# Design review: a minibinder against a DUF5678 domain-containing protein

The target was a DUF5678 domain-containing protein from unclassified Caldilineaceae.

Target sequence: MAKEITVSLPENTYHQVELVAQERDSSISDVLVSTITDIFAPFPVHPKRAEMKREVAAYRNLHPELVKQYLGQYVAIYRGELVDHDADPVALHYRVVADYPGEIVLSRKVEPKAETVLHMRSPRLEFLP

Starting binder sequence: SPQEMFDQVMFNIQTLPLSPAQAREQVENFERYLKEHGLYSEEAKENVRVLYRIVEEMERRAQ

The two are predicted to dock like this:
């Protein structure tokens, strides 16, 4: 269970957080938690993180269709739509950067499950050739 | 989450003017973080390998 704390924000700071929350269509609490988490991240956080999360949500919605055709391939999601795919993620990456320079494009391997649970597990004994 | 971190590294490489060395540093930091926190699953290893392949090609193109 996460630990809960109560904090008081200066009025101007609260207003700034509120504007961000409205832009992201999220709660004030979510903005605070994500912002603090980003400060302690092991590498710089992308400035368009909200757009990233929207593409992740779009991928989850598309996944039932994607798994039927593209299982084991990488797919590129742009503005909520499948725009490219390739079995080779390097080829896909370089095509995406050429076709969508500076844009937020999500790249994901299509697996049987849409959730990231498998990525969060640490199966110690799975040996690969 | 490991997947969110992967997405962040990918977006940084895709959209920021990183040198190949800067991109490699981000991938190395990501891999180190996963190992240190017990998150280095088979899926995470595959994601790390993909990132290294992208950086290797970036380095090749910079030559």

All structures and outcomes here came from computational prediction, and none was measured in a laboratory.

## Trial 1: E4I and M58K

Binder Glu4 had no stable partner, while Met58 made a backbone hydrogen bond to target Tyr94. With both mutated, predicted binding was unchanged, and the starting design remained the incumbent. Ile4 found no partner either, and Lys58 kept the bond, presumably because it did not depend on the methionine side chain.

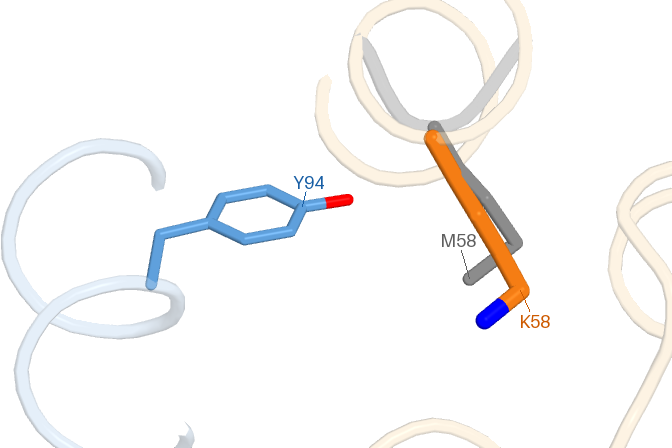
M58K beside target Tyr94, with the old side chain gray, the new one orange and the target blue. Dashes in these pictures mark polar contacts in a single prediction; some don't hold up in repeat predictions, and the text doesn't count them.

## Trial 2: E43K and R61E

In binder helix 3, Glu43 lacked a lasting contact and Arg61 lay against target Tyr94. The variant underperformed in silico. Lys43 gained a salt bridge to target Glu111, but Glu61 only grazed Tyr94 and binder Ile54 stopped packing against that ring, losses that may have outweighed the gain.

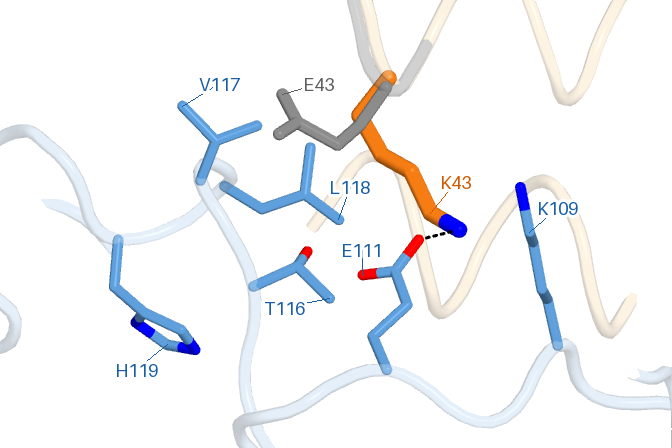
E43K near target Lys109, Glu111 and Thr116 through His119.

## Trial 3: N12Q and E57Y

Binder Asn12 hydrogen-bonded to the backbone of target Pro44, and Glu57 rested on target Tyr94. Predicted binding was sharply reduced. Gln12 preserved its bond and Tyr57 contacted target Val90 and Tyr94, but binder Ile54 and Met58 lost their hold on Tyr94, suggesting that the bulky ring unseated helix 3.

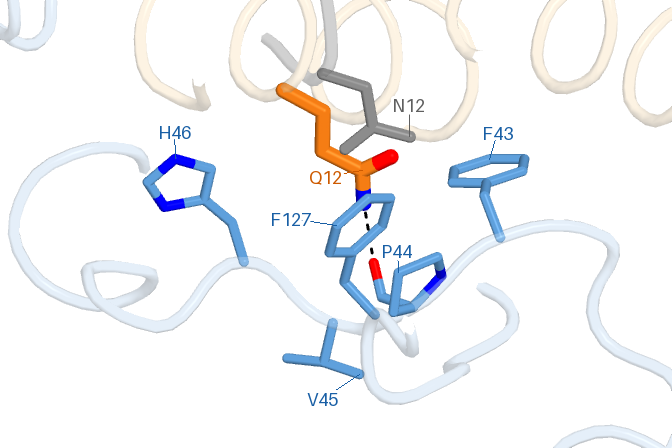
N12Q with target Phe43, Pro44, Val45 and His46.

## Trial 4: P2L, Q3D and F11R

In binder helix 1, Pro2 had no steady partner, Gln3 touched target Arg108, and Phe11 nestled among target His46, Met52, Ile104, Val105 and Leu106. This combination underperformed badly in silico. Asp3 added hydrogen bonding to target Thr116, while Arg11 retained only Ile104 packing and bonded to the Val105 backbone. A charge in that largely hydrophobic pocket was the likeliest cost.

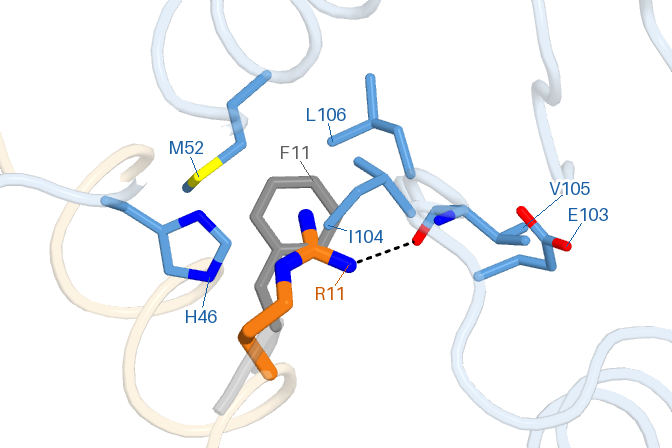
F11R among target His46, Met52 and Glu103 through Leu106.

## Trial 5: V50N

Binder Val50 sat against target Pro89. This mutation alone reduced predicted binding. Asn50 still reached Pro89 and added a hydrogen bond to target Tyr74, which probably failed to repay the cost of stripping water from an amide.

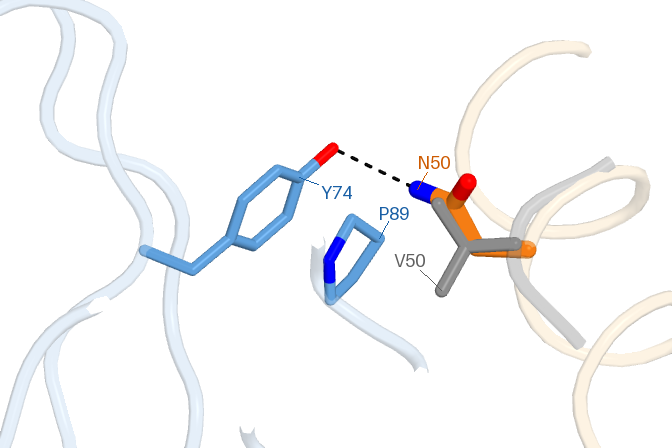
V50N beside target Tyr74 and Pro89.

## Trial 6: N12L, E46F and R61H

Binder Asn12 bonded to the target's Pro44 backbone, Glu46 skimmed target Tyr74 and Lys109, and Arg61 leaned on target Tyr94. Predicted binding fell steeply. Leu12, whose side chain cannot hydrogen-bond, packed against target His46 instead, while Phe46 and His61 made only marginal contact. Other helix 1 contacts also vanished, so the damage may have been spread across the interface.

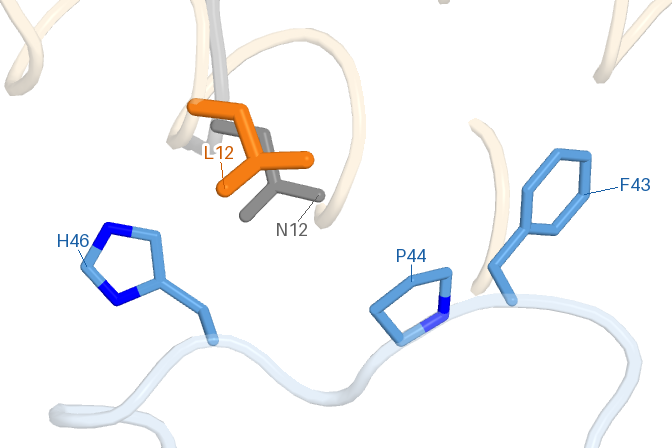
N12L near target Phe43, Pro44 and His46.

## Trial 7: Y33V and S41N

Binder Tyr33, in helix 2, touched target Pro42, and the binder's loop residue Ser41 had no stable contact. The variant matched the incumbent in silico. Val33 still met Pro42 and Asn41 stayed unengaged, so an aromatic ring seemed unnecessary at position 33.

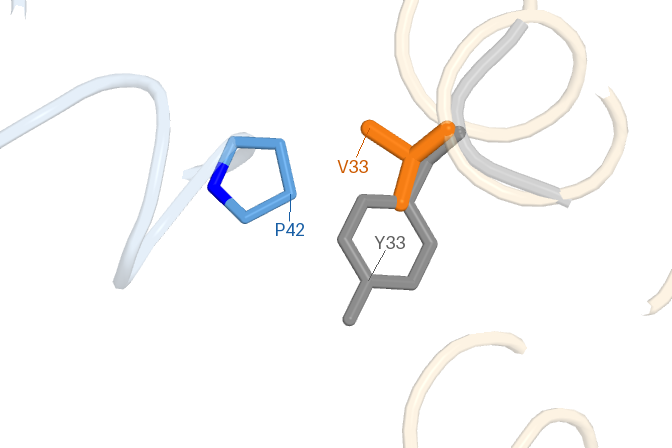
Y33V beside target Pro42.

## Trial 8: V50P and I54T

Binder Val50 contacted target Pro89, while Ile54 packed against target Val90, His93 and Tyr94 and made a backbone hydrogen bond to Tyr94. The pair greatly reduced predicted binding. Pro50 touched target Tyr74 and Pro89, but Thr54 kept only His93. Lost hydrophobic packing and a helix strained by proline were both plausible causes.

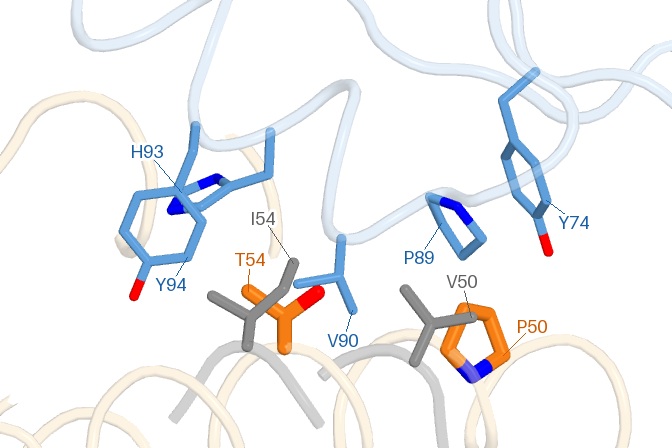
I54T and V50P with target Tyr74, Pro89, Val90, His93 and Tyr94.

## Trial 9: I13L

Binder Ile13 only brushed target His93. The mutant outperformed the incumbent in silico and replaced it. Leu13 touched His93 just as lightly, so contacts did not explain the gain, though leucine's stronger preference for helices may have helped.

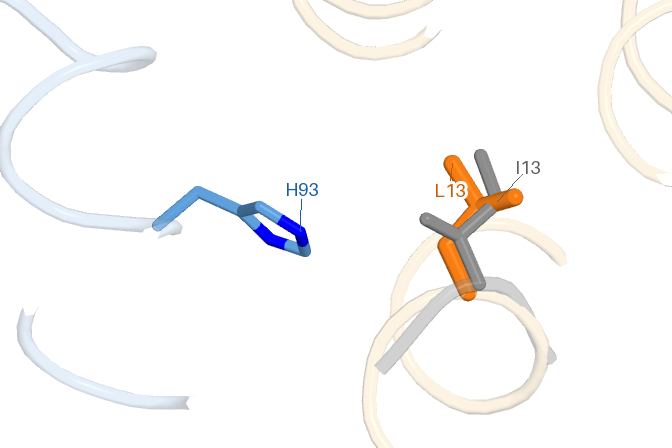
I13L near target His93.

## Trial 10: Q3L and V9L

Binder Gln3 lay against target Arg108, and Val9 against target Phe43. Predicted binding improved, and both mutations joined I13L in the incumbent. The leucines kept the same partners, while binder Leu16 gained target His46 and binder Phe11 traded target Val105 and Leu106 for Lys48. Better nonpolar packing or a steadier helix could have been responsible, but neither mutation was tested alone.

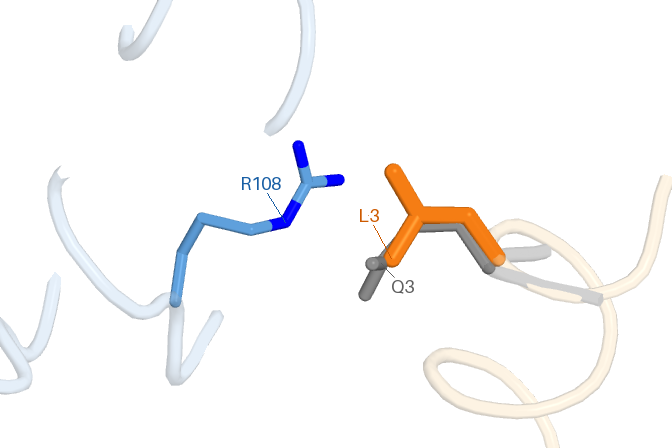
Q3L beside target Arg108.

## Trial 11: I54Q

Binder Ile54 still spanned target Val90, His93 and Tyr94. Mutating it alone reduced predicted binding severely. Gln54 packed and hydrogen-bonded with His93 only, and binder Met58 lost its bond to Tyr94. As with threonine, a polar side chain apparently could not cover this hydrophobic patch.

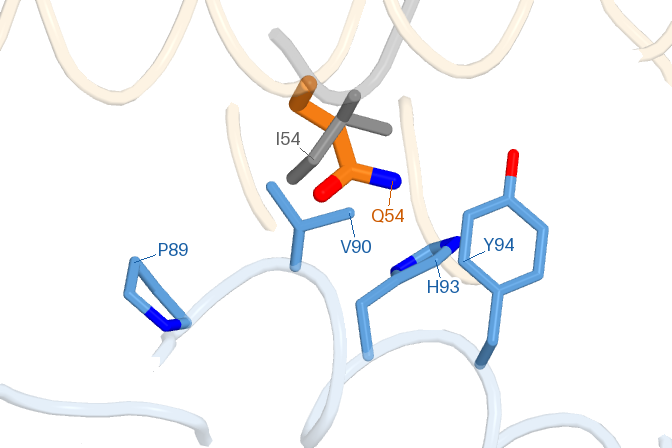
I54Q among target Pro89, Val90, His93 and Tyr94.

## Trial 12: F6M, L9Y and R53V

Binder Phe6 grazed target Ser107, Leu9 touched target Phe43, and Arg53 formed a salt bridge with target Asp88 while lying on Val90. In silico, the variant underperformed by a wide margin. Met6 had no lasting contact, Tyr9 moved to target Pro44, and Val53 retained only Val90. The missing salt bridge was a likely contributor, although its effect was not isolated.

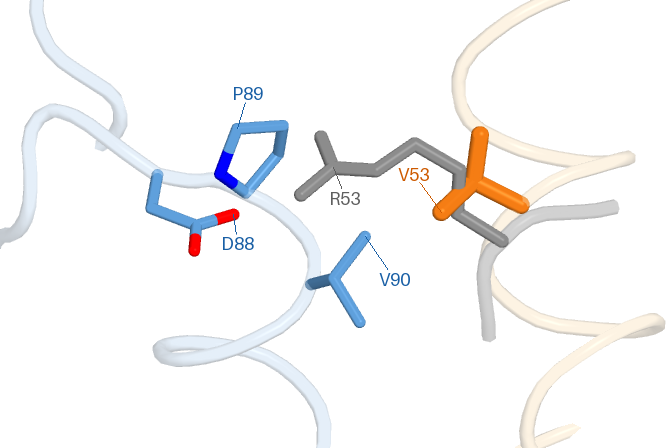
R53V with target Asp88, Pro89 and Val90.

## Trial 13: Q8W

Binder Gln8 rested on target Phe43. Tryptophan left predicted binding unchanged. Trp8 also reached target Val45 and Arg49, but covering more surface here seemed to add little.

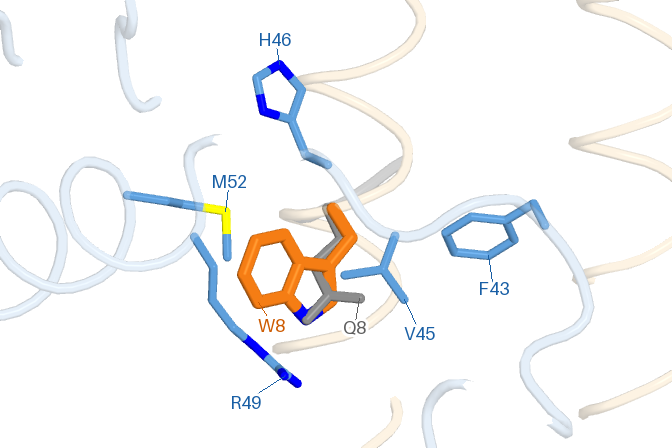
Q8W near target Phe43, Val45, His46, Arg49 and Met52.

## Trial 14: L3I, F11M and E43K

Binder Leu3 touched target Arg108, Phe11 contacted target His46, Lys48, Met52 and Ile104, and binder Glu43 was unpaired. The variant outperformed the incumbent in silico, and all three mutations were carried forward. Ile3 kept Arg108, Met11 exchanged Lys48 for target Arg49, and Lys43 formed a salt bridge with target Glu111. Flexible hydrophobic packing and complementary charge may both have helped, though the same bridge had appeared in the losing variant of trial 2.

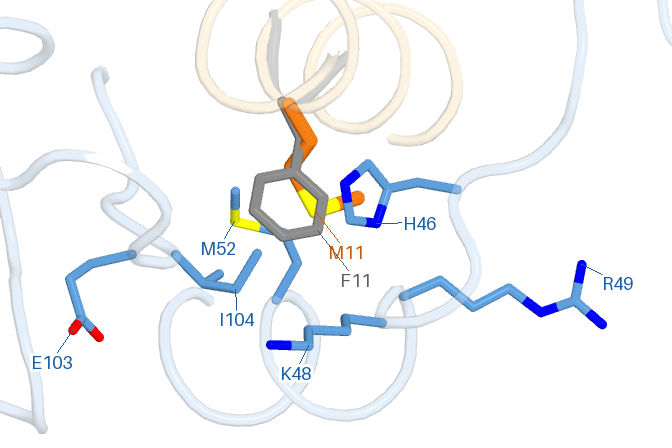
F11M among target His46, Lys48, Arg49, Met52 and Ile104.

## Trial 15: L9N, N12Y and E57Q

Binder Leu9 met target Phe43, Asn12 bonded to target Pro44, and Glu57 lay across target Val90 and Tyr94. Predicted binding held level. Asn9 nearly lost Phe43 and Gln57 kept only Tyr94, but Tyr12 packed against target Pro44 and His46 and hydrogen-bonded to their backbones, perhaps compensating.

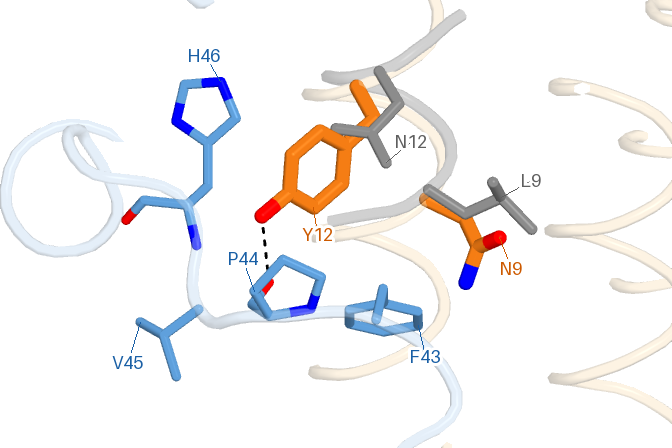
N12Y and L9N beside target Phe43 through His46.

## Trial 16: L9T

Binder Leu9, lying against target Phe43, was now mutated alone. The result was on a par with the incumbent in silico. Thr9 scarcely reached Phe43, and binder Asn12 and Asn29 lost their bonds to the target backbone, implying some tolerance along this target loop.

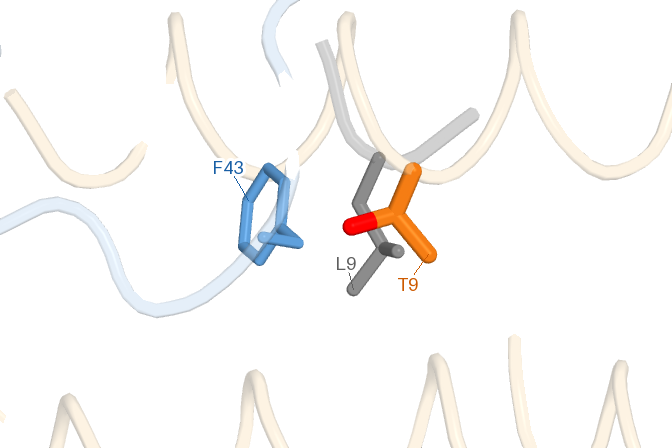
L9T beside target Phe43.

## Trial 17: F6Y and Q8D

Binder Phe6 skimmed target Ser107, and Gln8 contacted target Phe43. Predicted binding was unchanged. Tyr6 remained peripheral, while Asp8 kept Phe43 and added a salt bridge to target Arg49, whose benefit may have been cancelled by desolvation.

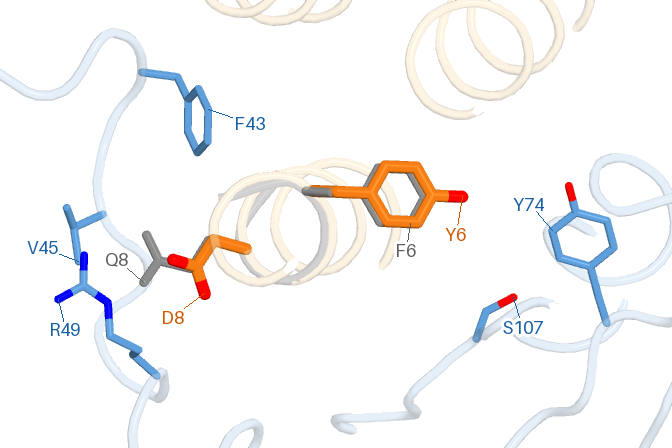
Q8D and F6Y with target Phe43, Val45, Arg49, Tyr74 and Ser107.

## Trial 18: E57D and R61I

Binder Glu57 and Arg61 both leaned on target Tyr94, with Glu57 also reaching target Val90. A large drop in predicted binding followed. The binder shifted: Asp57 had no stable contact, Ile61 landed on target Pro89, and binder Ile54 stopped packing against Tyr94. The shorter side chains probably could not hold helix 3 in place.

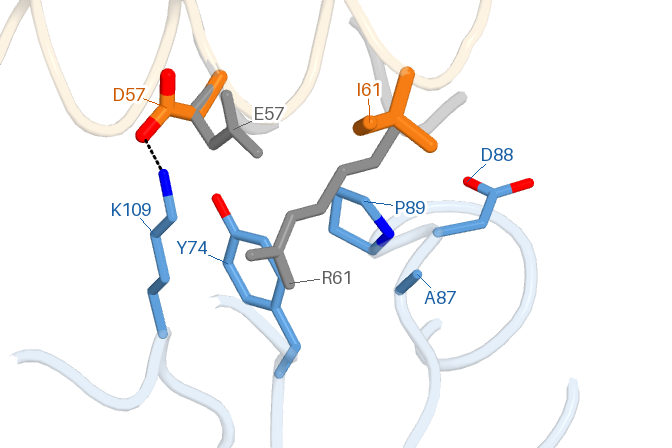
E57D and R61I near target Tyr74, Asp88, Pro89 and Lys109, with the old binder superposed on the new pose.

## Trial 19: M5Y, R53I and E57W

Binder Met5 touched target Pro42 and Phe43, Arg53 engaged target Asp88 and Val90, and binder Glu57 contacted target Val90 and Tyr94. The variant underperformed drastically in silico. It could not be placed reliably on the target, leaving no new contacts to interpret, though removing the charge at 53 and adding bulk at 57 echoed trials 12 and 3.

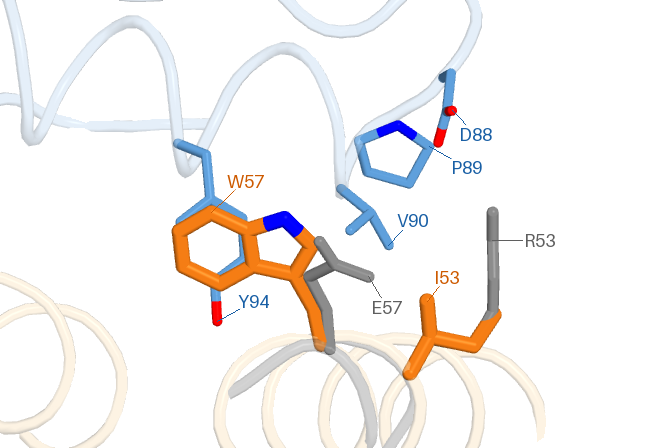
E57W and R53I superposed on the earlier pose, with target Asp88, Pro89, Val90 and Tyr94.

## The final design

The best design came from trial 14 and far outperformed the start in silico, with a confidently predicted interface. Its net mutations were Q3I, V9L, F11M, I13L and E43K.

Final binder sequence: SPIEMFDQLMMNLQTLPLSPAQAREQVENFERYLKEHGLYSEKAKENVRVLYRIVEEMERRAQ

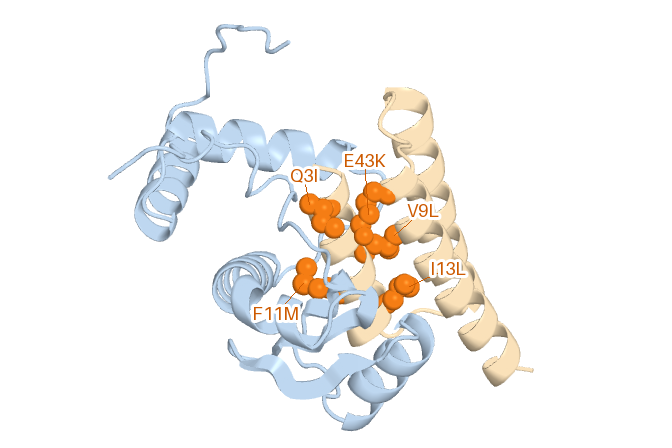
The final complex, with the target pale blue, the binder pale orange and the mutated side chains as orange spheres.

## What this target wants from a binder

The predictions were strictest about binder helix 3, which faced target Asp88 through Tyr94. They favored nonpolar Ile54 and Val50, where single polar replacements hurt despite adding hydrogen bonds. With less certainty, because mutations came in groups, they favored binder Arg53 opposite target Asp88, binder Lys43 opposite target Glu111, and glutamate or glutamine at 57 together with Arg61 against target Tyr94.

In binder helix 1, the predictions favored a hydrophobic methionine or phenylalanine at 11, among target His46, Met52 and Ile104, and leucine at 13. Binder positions 8, 9 and 33 tolerated some variety, and extra contacts at 8 brought no predicted gain. The changes to avoid were polar residues at 50 or 54 and, probably, arginine at 11, proline within helix 3, loss of the arginines at 53 or 61, and a bulky or shortened side chain at 57.